The starting design is a 90-residue minibinder built from four helices, and its target is a peptidyl-prolyl cis-trans isomerase from Balneolaceae.

Target sequence: MMSKTLWIFFSVIIIGTLTSCDNECKFEPNLDVNQSQLAEDIEKIDAYLAENEIEAEIHPSGIRYVLKRAGDGNKPGNCSQVRVSYEGKLISDGSVFDDATDTIRVFDLQALITGWQIGIPIMKDGGRITLFIPSVYAYGANGRPNNGIPANANLQFEIILYESF

Starting design: MPSPSKLAERELRELGRKFVRGEISYEELIARSKEVLERAISPKPYLDDLSPEQRVRAILVAGQMAYAEAFEEAAKDDPELRERLRRAFR

Every structure and binding outcome here comes from computational prediction, and none has been measured.

The binder's loop from Ile41 to Tyr46 lies against a largely hydrophobic target patch that includes Tyr86, Phe107, Leu112 and Trp116. Helix 3 rests on the target strand around Val106, while the binder's N-terminus meets the stretch from Asp98 to Asp102. Each step is compared with the parent sequence, the best design so far. Mutations always refer to the binder.

## Step 1: E38D+R39N

In helix 2, Glu38 forms a salt bridge and a backbone hydrogen bond with target Arg144, and Arg39 bonds through its backbone to target Asn147. Does E38D+R39N improve binding?

Prediction: No, binding is about on a par, and the parent sequence stays.

Both backbone bonds survive, but the shorter Asp38 loses the salt bridge, which suggests this charge pair contributes little.

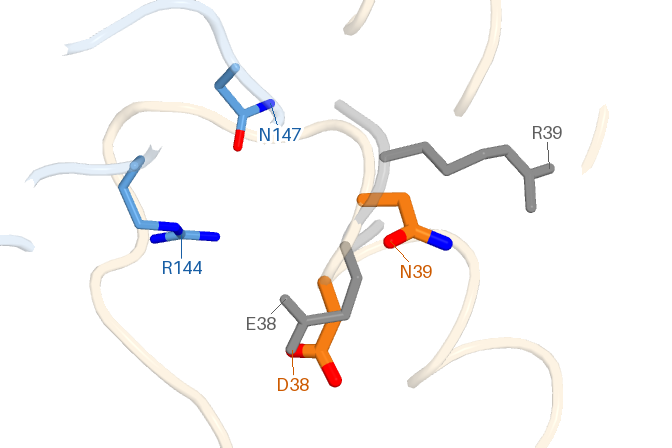
E38D and R39N beside target Arg144 and Asn147, with old side chains in gray, new ones in orange and target residues in blue. Throughout, dashed lines are the polar contacts of just the one model drawn; the description keeps to bonds found in a majority of the models.

## Step 2: S42A+A88R

Loop residue Ser42 makes a backbone hydrogen bond to target Tyr139, while Ala88 in helix 4 has no consistent target contact. Does S42A+A88R weaken or strengthen the grip?

Prediction: It weakens it.

The variant cannot be placed reliably on the target. Alanine can make the same backbone bond, so the contacts do not explain the decline.

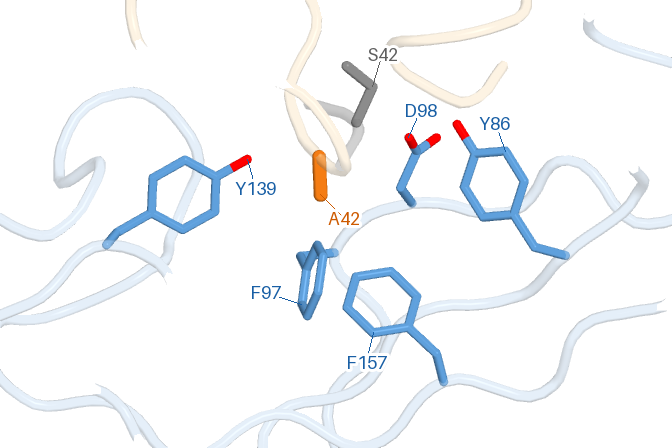
S42A with target Tyr86, Phe97, Asp98, Tyr139 and Phe157.

## Step 3: F19L+V61I

Phe19 in helix 1 touches target Phe9. Val61 in helix 3 nestles against target Gln81, Val106, Phe107 and Asp108. Which way does F19L+V61I shift affinity?

Prediction: Downward; affinity likely drops.

No dependable binding position emerges. Isoleucine's extra carbon may crowd a snug site, or leucine may be a poor substitute for the aromatic ring.

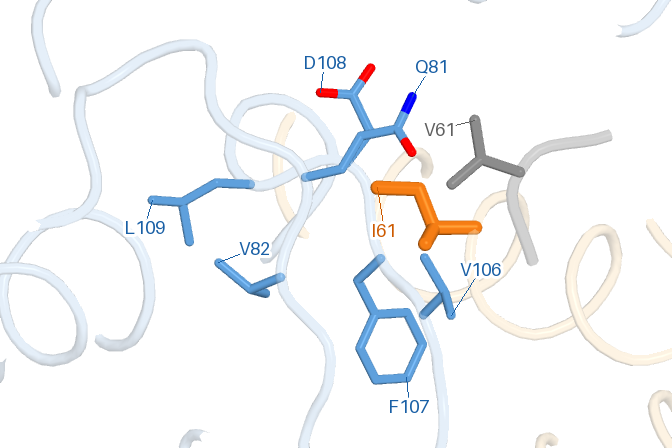
V61I overlaid on the earlier pose, near target Gln81, Val106, Phe107 and Asp108.

## Step 4: K44L+M65D

Loop residue Lys44 touches target Leu112 and bonds through its backbone to Tyr139, with its positive charge close to target Arg105. Met65 in helix 3 only grazes target Val106. Does K44L+M65D make a weaker binder?

Prediction: Not weaker; much stronger, in fact. This becomes the parent sequence.

Leu44 lies against target Phe107 and Leu112, keeps the Tyr139 bond and adds a backbone bond to Arg144. Asp65 forms a salt bridge with target Arg83. The binder shifts, losing Ser5's backbone bond to target Asp98 and Lys6's salt bridge to target Asp102. Replacing a repelled charge with a hydrophobic side chain and adding a charge pair could both help, though their shares cannot be separated.

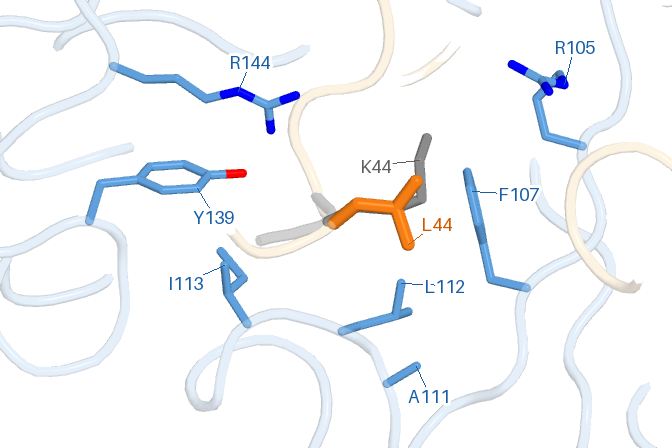
K44L among target Arg105, Phe107, Leu112, Tyr139 and Arg144.

## Step 5: V61M+A68P

Val61 still sits against target Gln81 and Val106 through Asp108. Ala68, further along helix 3, has no regular target contact. Is V61M+A68P a poorer binder than the parent sequence?

Prediction: Yes, a far poorer binder.

Its placement is uncertain. Proline lacks the backbone NH that a helix needs and may distort helix 3, while methionine may be too long for the valine's site.

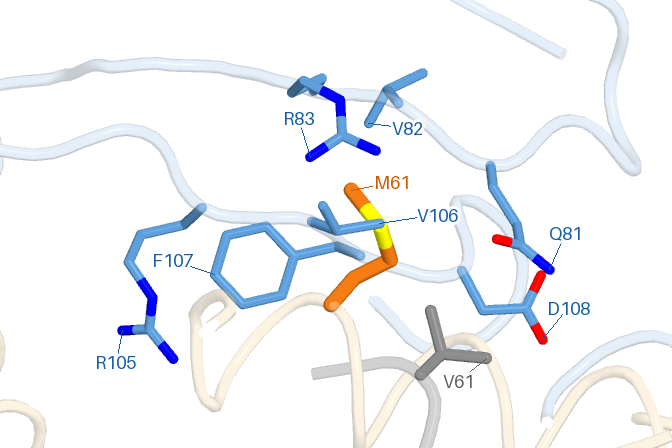
V61M overlaid on the earlier pose, near target Gln81, Arg83, Val106 and Phe107.

## Step 6: E72W+R90W

Neither Glu72 in helix 3 nor the C-terminal Arg90 touches the target consistently. Does E72W+R90W improve binding?

Prediction: No, binding declines sharply.

Trp72 reaches target Met2 and Leu6, while Trp90 finds no lasting partner. The binder shifts, and its Pro43 leaves target Tyr86 and Phe107. The new peripheral contacts probably cannot repay that central loss.

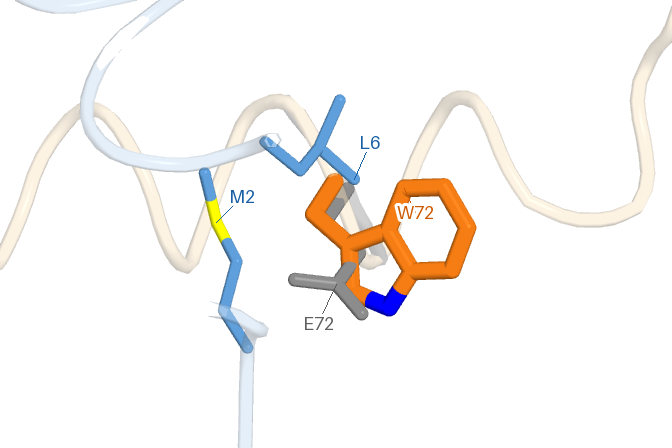
E72W with target Met2 and Leu6, the old binder overlaid on the new pose.

## Step 7: E38R+P43D

Glu38 now only brushes target Arg144 and Asn147. Pro43 sits among target Tyr86, Phe107, Leu112 and Trp116, with a backbone-to-backbone hydrogen bond to Ile113. Does E38R+P43D loosen or tighten the grip?

Prediction: It loosens it greatly.

No trustworthy complex results. Aspartate would put a charge in a hydrophobic pocket, a likely penalty, and Arg38 could also be repelled by target Arg144.

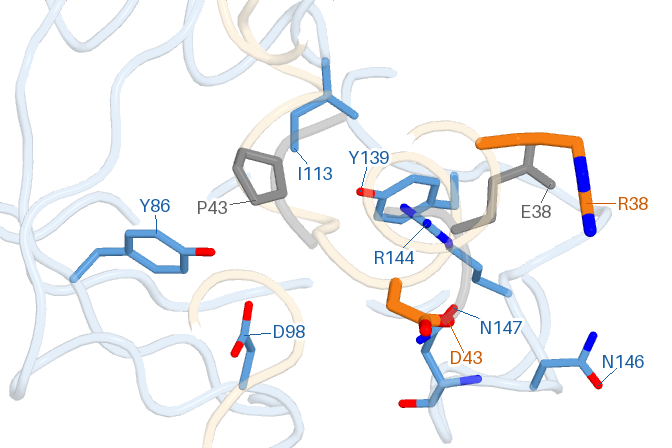
P43D and E38R overlaid on the earlier pose, near target Tyr86, Ile113, Arg144 and Asn147.

## Step 8: S3N+A58M

Near the N-terminus, Ser3 hydrogen-bonds to the backbone of target Asp99. Ala58 in helix 3 lightly touches target Ala111. Where does S3N+A58M move affinity?

Prediction: Downward; affinity likely drops a long way.

The binding position is unresolved. Methionine may need more room than alanine's site offers, or asparagine may disturb the N-terminal bond.

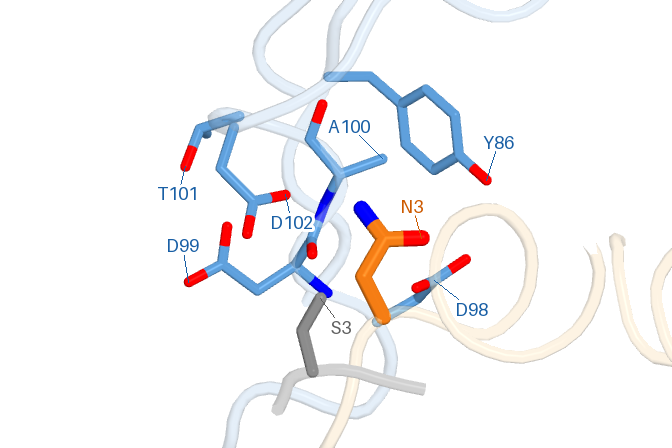
S3N overlaid on the earlier pose, near target Asp98, Asp99, Ala100 and Asp102.

## Step 9: L60Y+R86E

Leu60 in helix 3 contacts target Leu18, and the binder's Arg86 in helix 4 has no stable target partner. Does L60Y+R86E weaken binding?

Prediction: Yes, this is a much weaker binder.

The variant has no convincing placement. The larger, more polar tyrosine may fit badly, and the charge reversal could unsettle helix 4, but the contacts give no clear explanation.

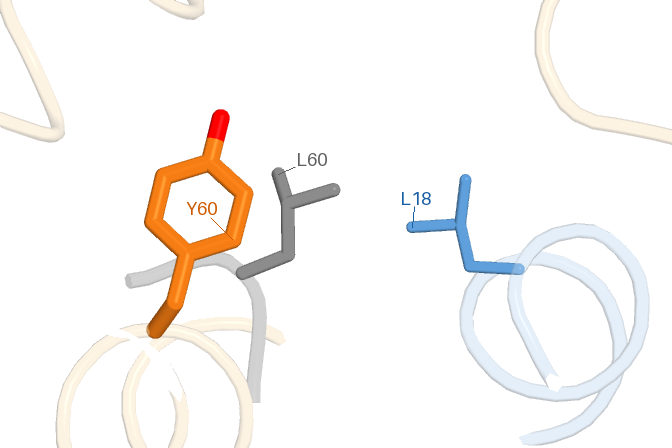
L60Y overlaid on the earlier pose, beside target Leu18.

## Step 10: S5Q+D65E

Ser5 in helix 1 hydrogen-bonds to target Asp98 and touches Ala100. Asp65 pairs with target Arg83. Is S5Q+D65E a poorer binder than the parent sequence?

Prediction: Yes, a poorer binder.

Gln5 bonds to target Thr103 instead, while Glu65 keeps the salt bridge and touches target Val106. The binder shifts, drawing Pro43 off target Tyr86, Phe107 and Leu112. The longer side chains may satisfy their partners at the loop's expense.

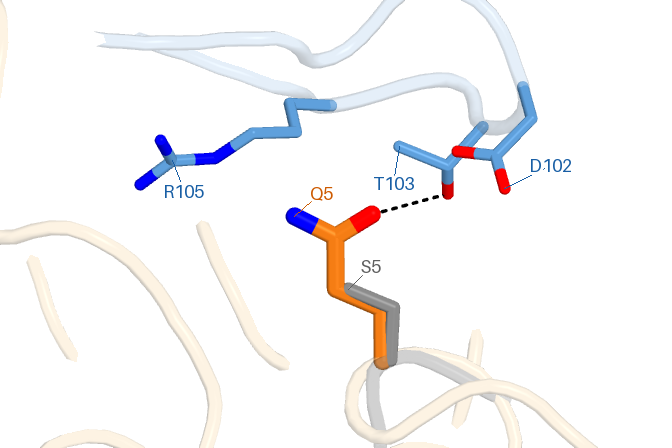
S5Q with target Asp102, Thr103 and Arg105, the old binder overlaid on the new pose.

## Step 11: S42L+Q64S

Ser42 now touches target Phe97 and Phe157 and hydrogen-bonds to Asp98 and Tyr139. Gln64 in helix 3 bonds to target Gln81 and rests on Val106. Does S42L+Q64S improve binding?

Prediction: No, binding is roughly level, and the parent sequence stays.

Leu42 contacts target Phe97, Asp98, Arg144 and Asn147, keeping a backbone bond to Asp98. Ser64 loses the Gln81 bond, while Lys6 regains its salt bridge to target Asp102. Gains and losses may cancel, and neither original side chain appears essential.

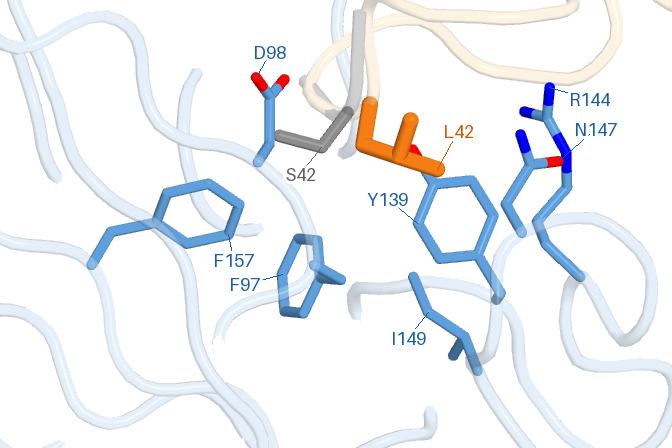
S42L among target Phe97, Asp98, Tyr139, Arg144 and Asn147.

## Step 12: P45I+Q64K

Loop residue Pro45 lies against target Ala111 and Leu112, and Gln64 bonds to target Gln81. Does P45I+Q64K weaken or strengthen the grip?

Prediction: It weakens it.

Lys64 keeps the Gln81 bond and touches target Phe165. In a shifted pose, Ile45 contacts target Phe107, Leu112, Trp116 and Phe157 and bonds to the Ile113 backbone, while Pro43 leaves Tyr86 and Phe107. Isoleucine seems to take over proline's pocket, but either mutation could drive the rearrangement.

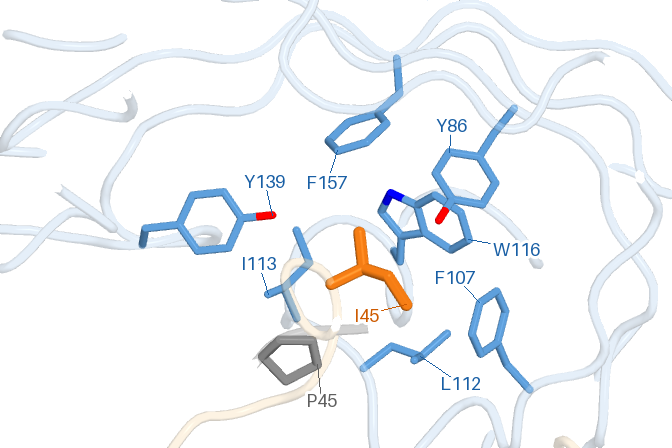
P45I with target Phe107, Leu112, Ile113 and Trp116, the old binder overlaid on the new pose.

## Step 13: R57F+K76L

In helix 3, Arg57 forms a salt bridge with target Asp108, while Lys76 makes no consistent target contact. Which way does R57F+K76L shift affinity?

Prediction: Downward; affinity likely falls steeply.

The complex is poorly defined. Phenylalanine cannot pair with aspartate, so the missing salt bridge is a plausible cause, though K76L may contribute.

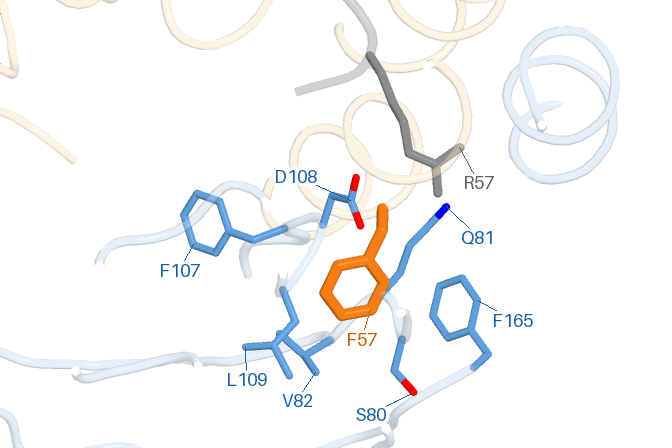
R57F overlaid on the earlier pose, near target Gln81, Asp108 and Phe165.

## Step 14: A58R+A62I

Both alanines in helix 3 face the target, Ala58 grazing its Ala111 and Ala62 touching its Phe107. Does A58R+A62I make a weaker binder?

Prediction: Yes, a far weaker one.

No reliable arrangement is found. As with methionine at position 58, added bulk may hold the helix away from the target.

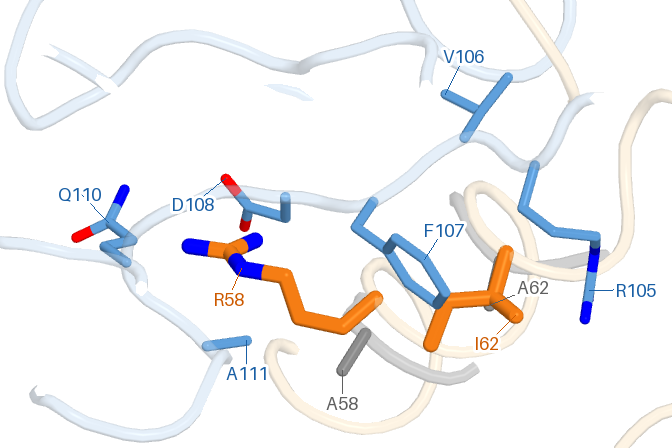
A62I and A58R overlaid on the earlier pose, near target Phe107, Asp108, Gln110 and Ala111.

## Step 15: A40H+V61W

Loop residue Ala40 has no steady partner on the target, whereas Val61 fits against target Gln81 and Val106 through Asp108. Is A40H+V61W a poorer binder than the parent sequence?

Prediction: Yes, a much poorer binder.

Its position is again uncertain. Isoleucine, methionine and tryptophan at position 61 all accompany predicted declines, suggesting limited room, although each comes with another mutation.

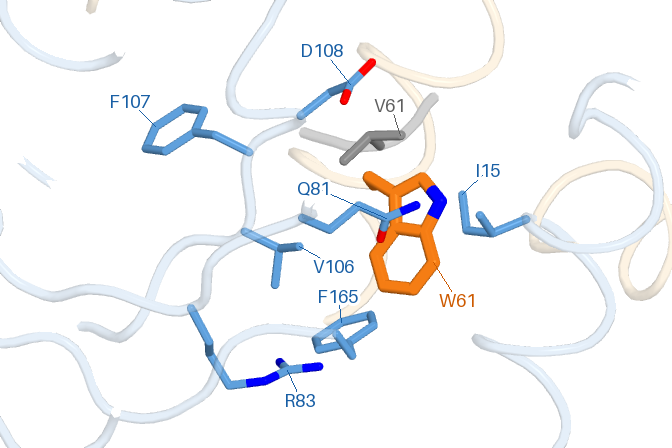
V61W overlaid on the earlier pose, near target Gln81, Arg83, Val106 and Phe107.

## Step 16: I41P+P45I

In the loop, Ile41 only skims target Tyr86, Asp98, Arg105, Tyr139 and Arg144. Pro45 lies against target Ala111 and Leu112. Does I41P+P45I improve binding?

Prediction: Yes, binding improves greatly, and both mutations are kept.

Pro41 settles against target Arg144 and Asn147. Ile45 contacts target Ala111, Leu112 and Ile113, and its backbone hydrogen-bonds to Ala111 and Arg144. Replacing proline frees a backbone NH, which probably allows the Ala111 bond, while Pro41 may stiffen the loop. Unlike in step 12, Pro43 keeps its pocket, so the effect of P45I appears to depend on the accompanying mutation.

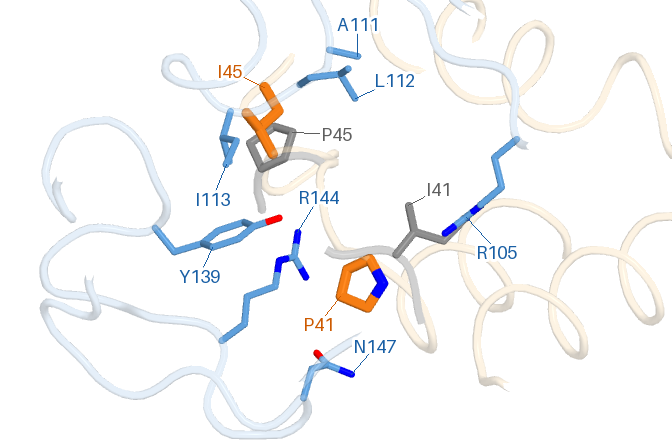
P45I and I41P with target Ala111, Leu112, Ile113, Arg144 and Asn147.

## What this target wants

The best design carries I41P+K44L+P45I+M65D. It is predicted to bind far better than the start, with a confidently modelled interface.

Final design: MPSPSKLAERELRELGRKFVRGEISYEELIARSKEVLERAPSPLIYLDDLSPEQRVRAILVAGQDAYAEAFEEAAKDDPELRERLRRAFR

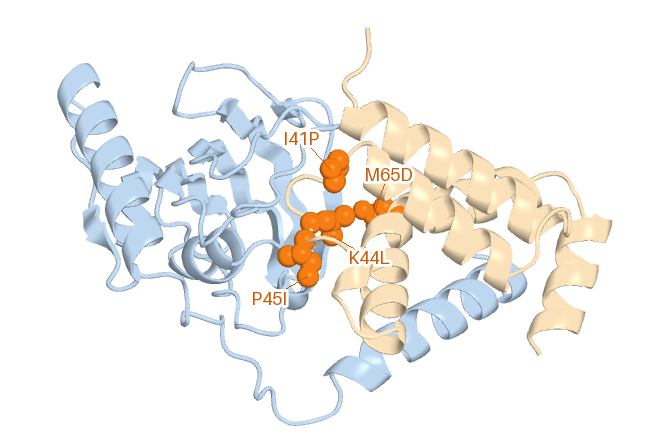
The final complex, with the target in pale blue, the binder in pale orange and side chains that differ from the start as orange spheres.

The predictions favor a mostly hydrophobic binder loop at positions 41 to 45. Pro43 fills the pocket formed by target Tyr86, Phe107, Leu112 and Trp116, with Leu44 and Ile45 covering the neighboring surface, Pro41 against target Arg144 and Asn147, and backbone hydrogen bonds securing the loop. Position 42 can accommodate serine or leucine.

Along helix 3, they favor small side chains at 58, 61 and 62, flanked by complementary charges: Arg57 for target Asp108 and Asp65 for target Arg83. At the edges, the best design keeps Ser3 and Ser5 bonding around target Asp98 and Asp99, and Phe19 and Phe71 against target Phe9.

Because every mutation comes in a pair, the individual preferences are inferences. They point away from charge at 43, a positive charge at 44, proline within helix 3, extra bulk on its contact face, and changes that pull Pro43 from its pocket.